Student: The target is an SCP-2 sterol transfer family protein from Desulfoluna: MNFFKRRLIEHRVKGAVGLINSRAMDLFLETLLSLMRFAFILDRDFRRNIEGFQGRYAFTSRDGRIAASALFDGSRMKVKNRAVDEADVTIVFKDGKALRRFLFSENPDIIKAILDNEISYTGNLNYLAKFAYMAKHLQLNFAS

The starting binder is: MTYEEIMEELEKSKDPVVQIVYVFIEMMAGIFKKKKKRKKALSFLIKEAEKNIKNGKPYYKEFAKLLKLVLKNL

The predicted pose of the binder on its target:
Amino acid sequence: MNFFKRRLIEHRVKGAVGLINSRAMDLFLETLLSLMRFAFILDRDFRRNIEGFQGRYAFTSRDGRIAASALFDGSRMKVKNRAVDEADVTIVFKDGKALRRFLFSENPDIIKAILDNEISYTGNLNYLAKFAYMAKHLQLNFAS
Amino acid sequence: MTYEEIMEELEKSKDPVVQIVYVFIEMMAGIFKKKKKRKKALSFLIKEAEKNIKNGKPYYKEFAKLLKLVLKNL
């Protein structure tokens, strides 16, 4: 599943992520999570996806330049600019390139990413399936 | 500068922070059709960027500055 429409994202962001700047990817990830949180505040249909859902997601990188968390408490989403300690799943990206490849892949393969040493994790990977569903449900359609 | 002129300049840039701003402005236009909601989304993202600056991520300064420029001219 691709979180963004391939045409727009590849064209607009390709130059940015091609500069291999983990700080740019940290900014991108935290901004994406914040925009998702804001959409939950405004959209009743999207908000239904998190009613009753509890989950704590931490995202980090081995180079220490990426750190963010998404926290769901049954009714709200919170975004932190650090990796929280008590996450249900912690995803550790090798670097900003690994994060970029995962986010913009048409068919993200978490097992392949782990085997390729692009990603490591602790906790329960099933939480990523719920996160991916929420991202897909959020309409990021620039062509329609 | 008009909103349209600003967006043309953002689209042309090779700077990764500028390109990220452009992508998020386009995302907000796709999600929030009413200008009032887009202004609220921009204000929200600016506040979050400012929190990141205070929390030791000064590279958010340029990001916040560009978002403010877009908000002023939206």

Where do they meet?

Tutor: The binder's second and third helices cover a largely hydrophobic, helical target surface, including Leu27, Phe28, Leu35 and Phe38. The following loop and fourth helix lie near target Asp26 and Glu30. All structures and binding outcomes here are computed predictions, not measurements. Each round is compared with the working design, the best so far.

Student: Does p.Phe44Glu/p.Tyr60Phe make the binder less effective?

Tutor: No, it is predicted to be about equally effective, so neither is kept. Binder Glu44 retains target Phe38 but loses Ser34, Arg37 and Ile41. Binder Phe60 trades a hydrogen bond to target Glu30 for nonpolar contact.

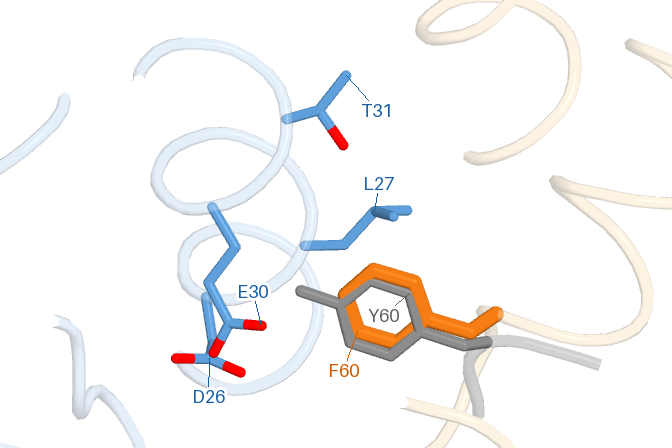
Substitution p.Tyr60Phe near target Leu27 and Glu30, with the old side chain gray, the new orange and target residues blue. Here and below, any dashes link polar atoms that lie close in one sampled model; the text goes by what most predictions agree on, which may be fewer bonds.

Student: Evaluate p.Val23Thr/p.Phe24Val: better, worse or equivalent?

Tutor: Equivalent in the model, and not adopted. Binder Phe24 touches target Phe28, Thr31, Leu32 and Leu35; valine reaches only Thr31. Binder Thr23 shifts from target Val13 to Ile9 and Phe28, perhaps compensating.

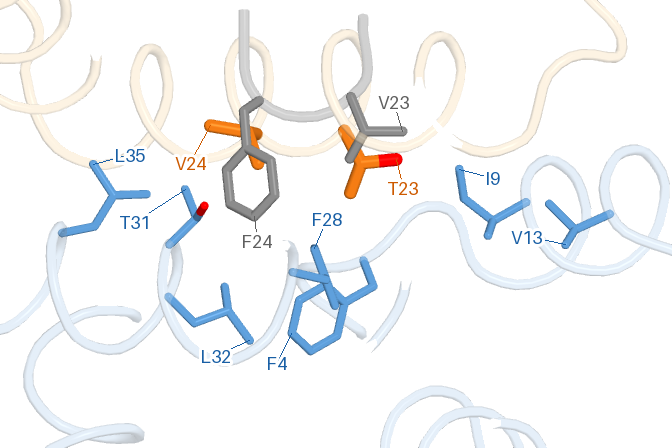
Substitutions p.Val23Thr/p.Phe24Val with target Ile9, Val13, Phe28 and Thr31.

Student: Might p.Gln19Asn/p.Ile20Arg bind more poorly?

Tutor: Yes, far poorer binding is expected, with no reliable placement of the binder. Its Gln19 originally meets target Ala16, and its Ile20 meets Ala24, Leu27 and Phe28. Burying a charge there is plausibly costly, though Asn19 may contribute.

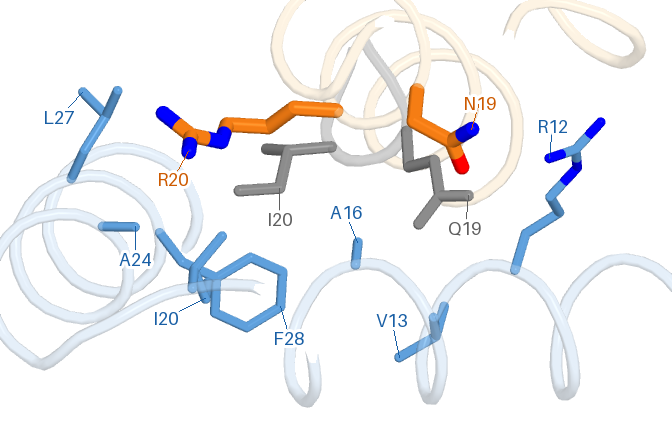
Substitutions p.Gln19Asn/p.Ile20Arg with target Ala16, Leu27 and Phe28.

Student: Does p.Tyr60Phe alone weaken binding?

Tutor: No, predicted binding is far better, making this the working design. The ring stays against target Leu27 and now rests on Glu30, which gains a hydrogen bond from binder Asn52. The site seems to prefer a ring without the hydroxyl, and p.Phe44Glu probably masked that benefit earlier.

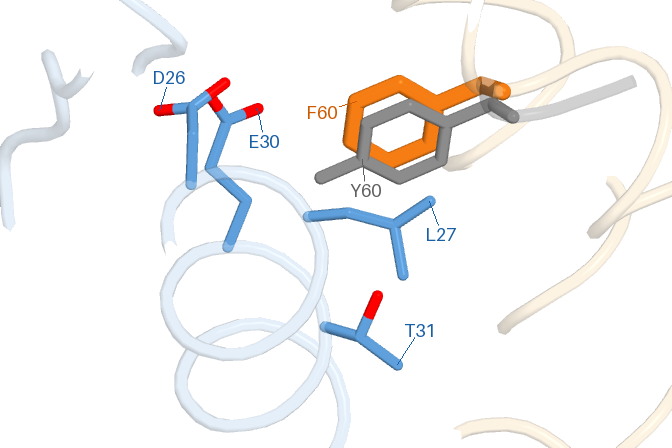
Substitution p.Tyr60Phe with target Asp26, Leu27, Glu30 and Thr31.

Student: How does p.Tyr59Val compare?

Tutor: It is a far worse binder in the prediction. Binder Tyr59 touches target Arg23, Asp26 and Leu27, hydrogen-bonding to Asp26. Valine keeps only Leu27, apparently lacking the reach and polar tip.

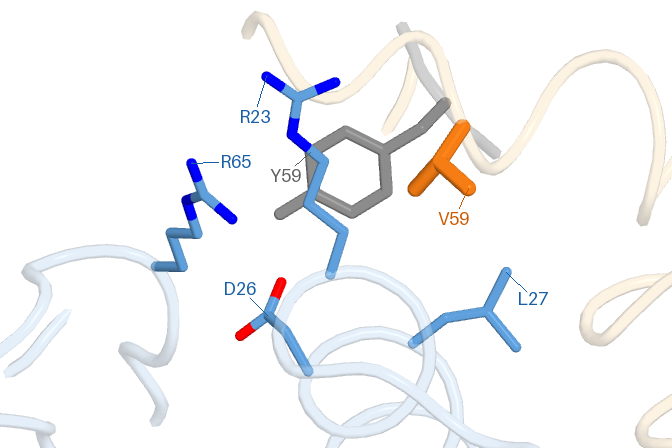
Substitution p.Tyr59Val with target Arg23, Asp26 and Leu27.

Student: Would you expect poorer binding from p.Ile20Phe/p.Phe32Ile?

Tutor: Yes, far poorer, and the model finds no convincing complex. Binder Phe20 may crowd target Leu27 and Phe28, or binder Ile32 may fail to replace the ring against target Phe38 and Leu42.

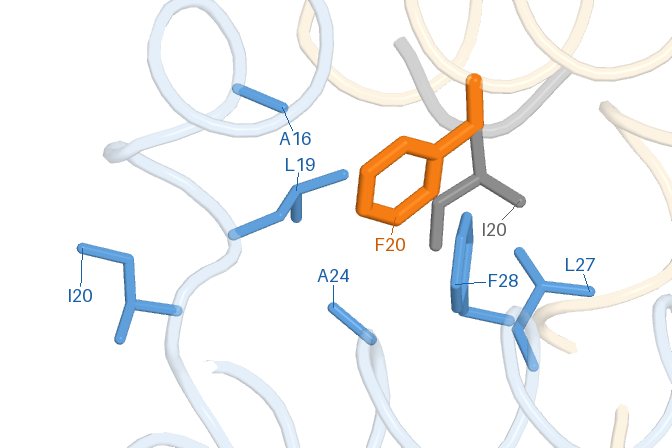
Substitution p.Ile20Phe with target Ala24, Leu27 and Phe28.

Student: Is the binder less effective with p.Phe24Tyr/p.Ile31Ala?

Tutor: Yes, by prediction. Binder Tyr24 keeps the ring's contacts and adds hydrogen bonds to the backbone of target Phe28 and Leu32. Binder position 31 only grazes the target either way. These contacts don't explain the decline.

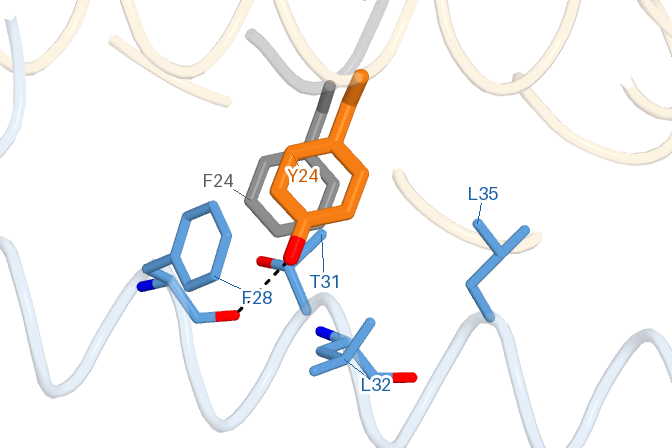
Substitution p.Phe24Tyr with target Phe28, Thr31, Leu32 and Leu35.

Student: Is p.Lys40Arg/p.Tyr59Asn better, worse or equivalent?

Tutor: Worse, as modelled. Binder Arg40 loosens the contact with target Phe38, while binder Asn59 loses target Asp26 and merely brushes Arg23 and Leu27. Either loss could matter.

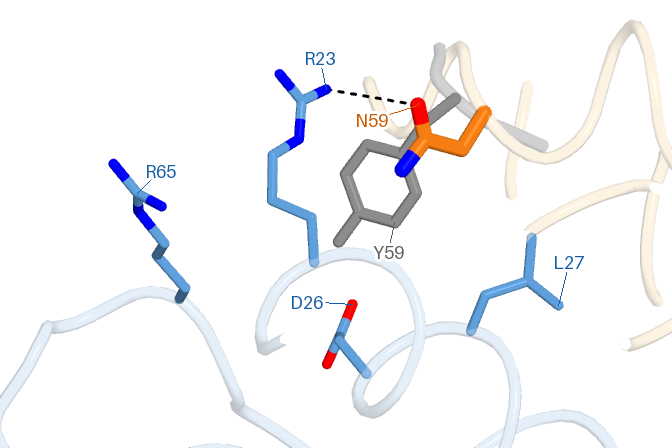
Substitution p.Tyr59Asn with target Arg23, Asp26 and Leu27.

Student: Might p.Ile20Val/p.Asn55Asp bind more poorly?

Tutor: No, it is predicted to bind better, and both join the working design. Binder Val20 gives up target Ala24 but holds Leu27 and Phe28. Binder Asp55 turns a glancing contact with target Asn81 into a hydrogen bond. Neither earns the credit alone.

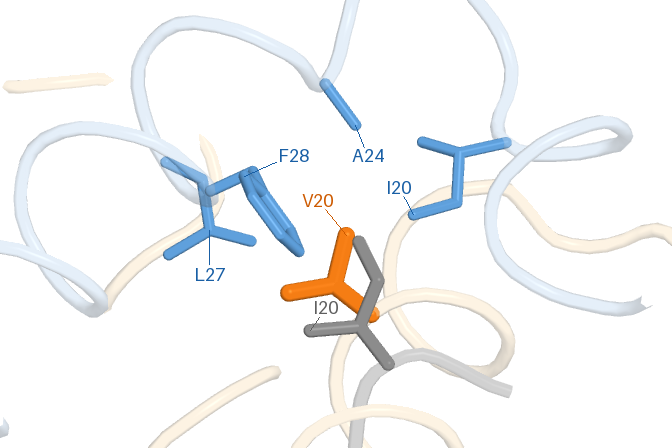
Substitution p.Ile20Val with target Ala24, Leu27 and Phe28.

Student: Does p.Phe60Met reduce the binder's effectiveness?

Tutor: Yes, computed binding is weaker. Methionine keeps target Leu27 but loses Glu30, suggesting that a flexible chain fills this spot less well than phenylalanine's flat ring.

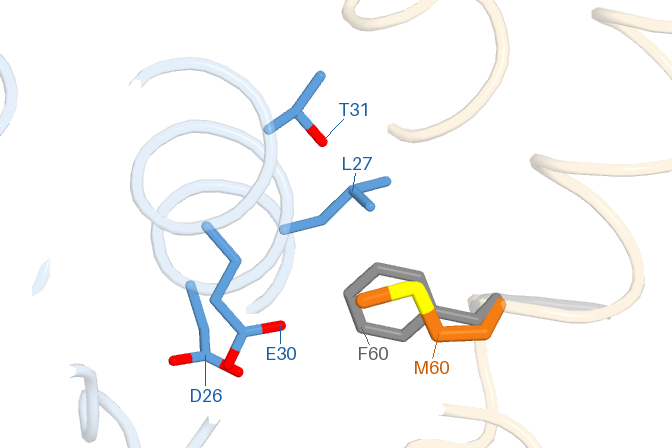
Substitution p.Phe60Met with target Leu27 and Glu30.

Student: How would you rate p.Gly30Lys/p.Lys40Met?

Tutor: Better in the prediction, so both are carried forward. Binder Met40 keeps lysine's contact with target Phe38, without the charge. Binder Lys30 only skims target Asn141 and Ala143, but may steady the helix, as glycine favors helices poorly. Binder Glu8 also gains a salt bridge with target Arg12. The contributions can't be separated.

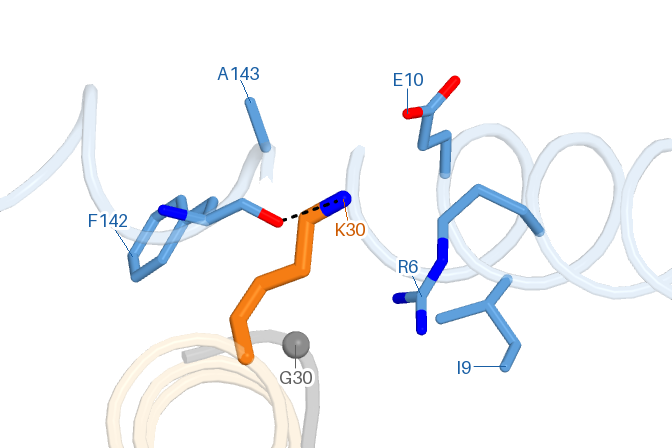
Substitution p.Gly30Lys with target Ile9, Phe142 and Ala143.

Student: Should p.Phe44Met/p.Glu48Lys bind more poorly?

Tutor: No, similar binding is expected, and the working design stands. Binder Met44 keeps target Phe38 and adds Leu42, but loses Ser34, Arg37 and Ile41. Binder Lys48 leaves target Ser34 to hydrogen-bond with the Val79 backbone. Gains and losses may cancel.

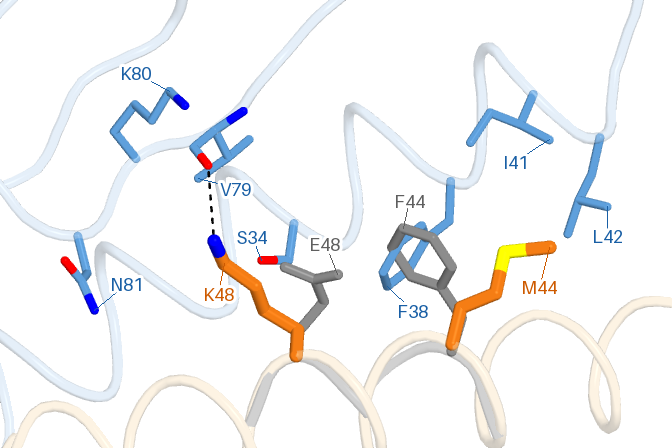
Substitutions p.Phe44Met/p.Glu48Lys with target Ser34, Phe38, Leu42 and Val79.

Student: Does p.Met27Tyr/p.Leu45Thr make it less effective?

Tutor: Yes, according to the model. Binder Tyr27 keeps target Leu35 but swaps Phe142 for Leu32. Binder Leu45 covers target Thr31, Ser34 and Leu35, whereas the smaller, polar threonine scarcely reaches Thr31, possibly leaving a gap.

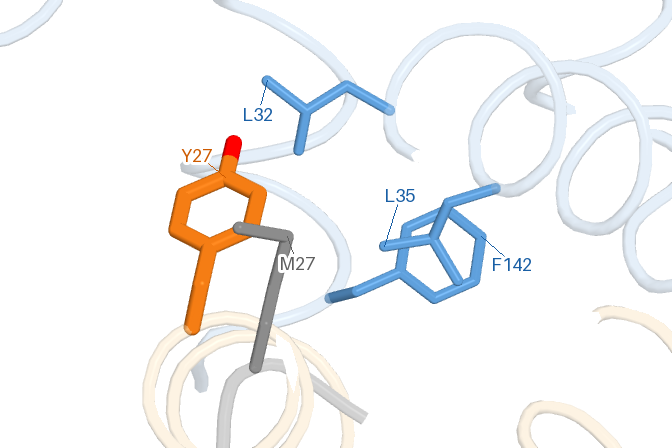
Substitution p.Met27Tyr with target Leu32, Leu35 and Phe142.

Student: Evaluate p.Phe60Trp/p.Phe63His.

Tutor: A far worse binder is predicted. Binder Trp60 still touches target Leu27 and Glu30, and binder His63 keeps Leu27 while now hydrogen-bonding to Thr31. The contacts hardly explain this; added bulk or polarity beside Leu27 might.

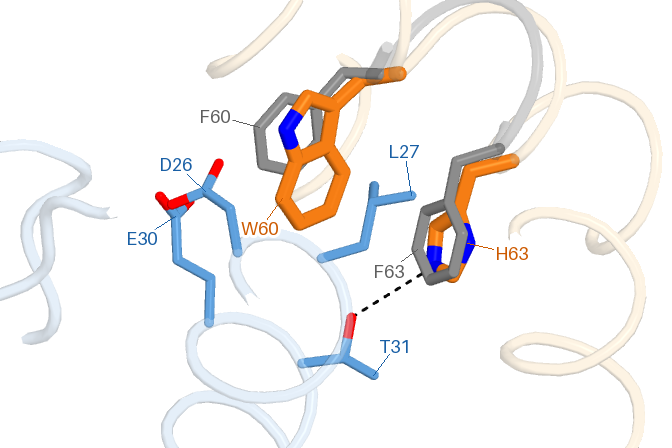
Substitutions p.Phe60Trp/p.Phe63His with target Leu27, Glu30 and Thr31.

Student: Might p.Phe24Gly/p.Phe63Leu bind more poorly?

Tutor: Yes, far weaker binding is expected. Binder Gly24 loses target Phe28 and Leu32 and only grazes Thr31 and Leu35, while binder Leu63 loses target Thr31. Valine at 24 was tolerated alongside Thr23, so glycine's flexibility or the change at 63 may matter too.

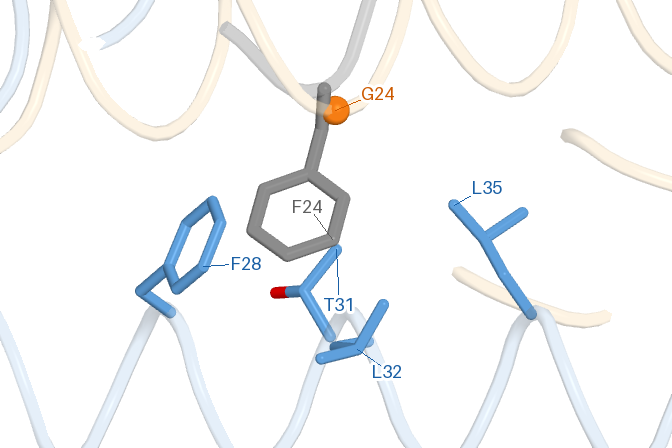
Substitution p.Phe24Gly with target Phe28, Thr31, Leu32 and Leu35.

Student: Does p.Tyr59Arg/p.Phe63Met weaken the binder?

Tutor: Yes, in the prediction. Binder Arg59 hydrogen-bonds to the target Arg23 backbone and forms a salt bridge with Asp26, but binder Lys57 loses its own bridge to Asp26, so little may be gained. Binder Met63 keeps target Leu27 and Thr31, though without a ring.

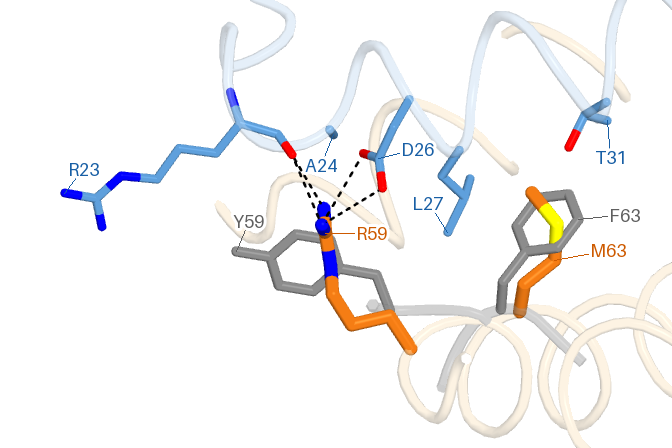
Substitutions p.Tyr59Arg/p.Phe63Met with target Arg23, Asp26, Leu27 and Thr31.

Student: Is p.Lys30Ile/p.Tyr59Trp better, worse or equivalent?

Tutor: Worse, as computed. Binder Ile30 now meets target Ile9, and binder Trp59 keeps target Arg23 while hydrogen-bonding to Asp26. Those contacts don't account for it, although the salt bridge from binder Glu8 to target Arg12 disappears.

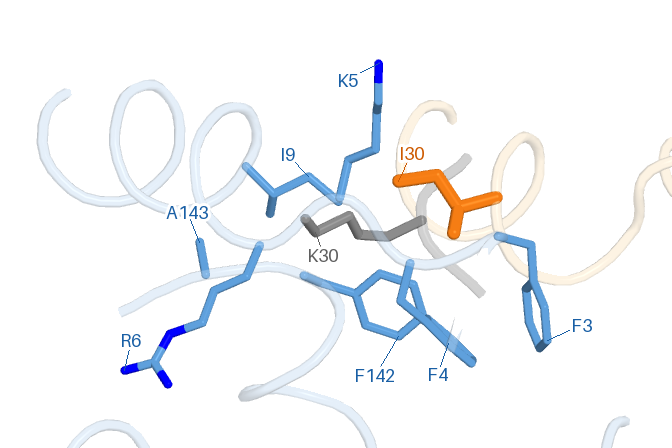
Substitution p.Lys30Ile with target Ile9, Phe142 and Ala143.

Student: Which design is best overall?

Tutor: The one carrying p.Ile20Val/p.Gly30Lys/p.Lys40Met/p.Asn55Asp/p.Tyr60Phe, predicted to bind far better than the start, with a confidently modelled interface: MTYEEIMEELEKSKDPVVQVVYVFIEMMAKIFKKKKKRKMALSFLIKEAEKNIKDGKPYFKEFAKLLKLVLKNL

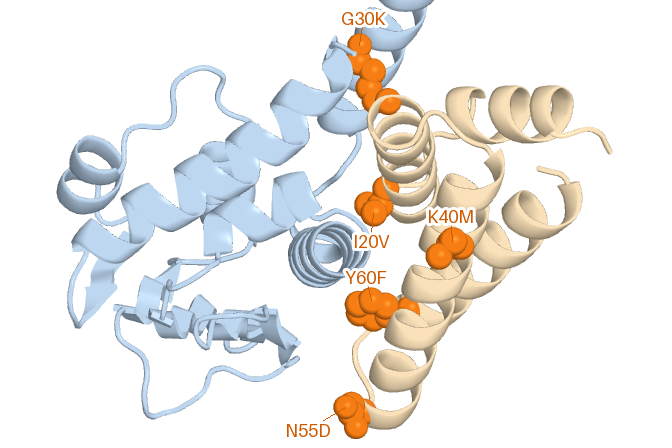
The final complex, target pale blue and binder pale orange, with side chains changed from the start as orange spheres.

Student: So what does this target want from a binder?

Tutor: The predictions favor a hydrophobic face with polar contacts at its edge. The clearest preferences are binder Phe60 against target Leu27 and Glu30, and binder Tyr59 beside target Arg23.

Paired substitutions give less certain guidance. They favor a compact aliphatic residue at binder position 20, against target Leu27 and Phe28, and phenylalanine at 63, against target Leu27 and Thr31. Binder Phe24, Met27 and Leu45 surround target Leu35, while binder Phe32, Met40 and Phe44 cover target Phe38; positions 24 and 44 show some tolerance. At the edge, the best design has binder Lys30, Asp55 bonded to target Asn81, and Lys57 bridging target Asp26 and Glu30.

The predictions argue against shortening binder Tyr59, or using tyrosine or methionine at 60. More tentatively, avoid charge or bulk at 20, glycine at 24, glutamate at 44 and threonine at 45. An extra hydrogen bond is no guarantee of better predicted binding.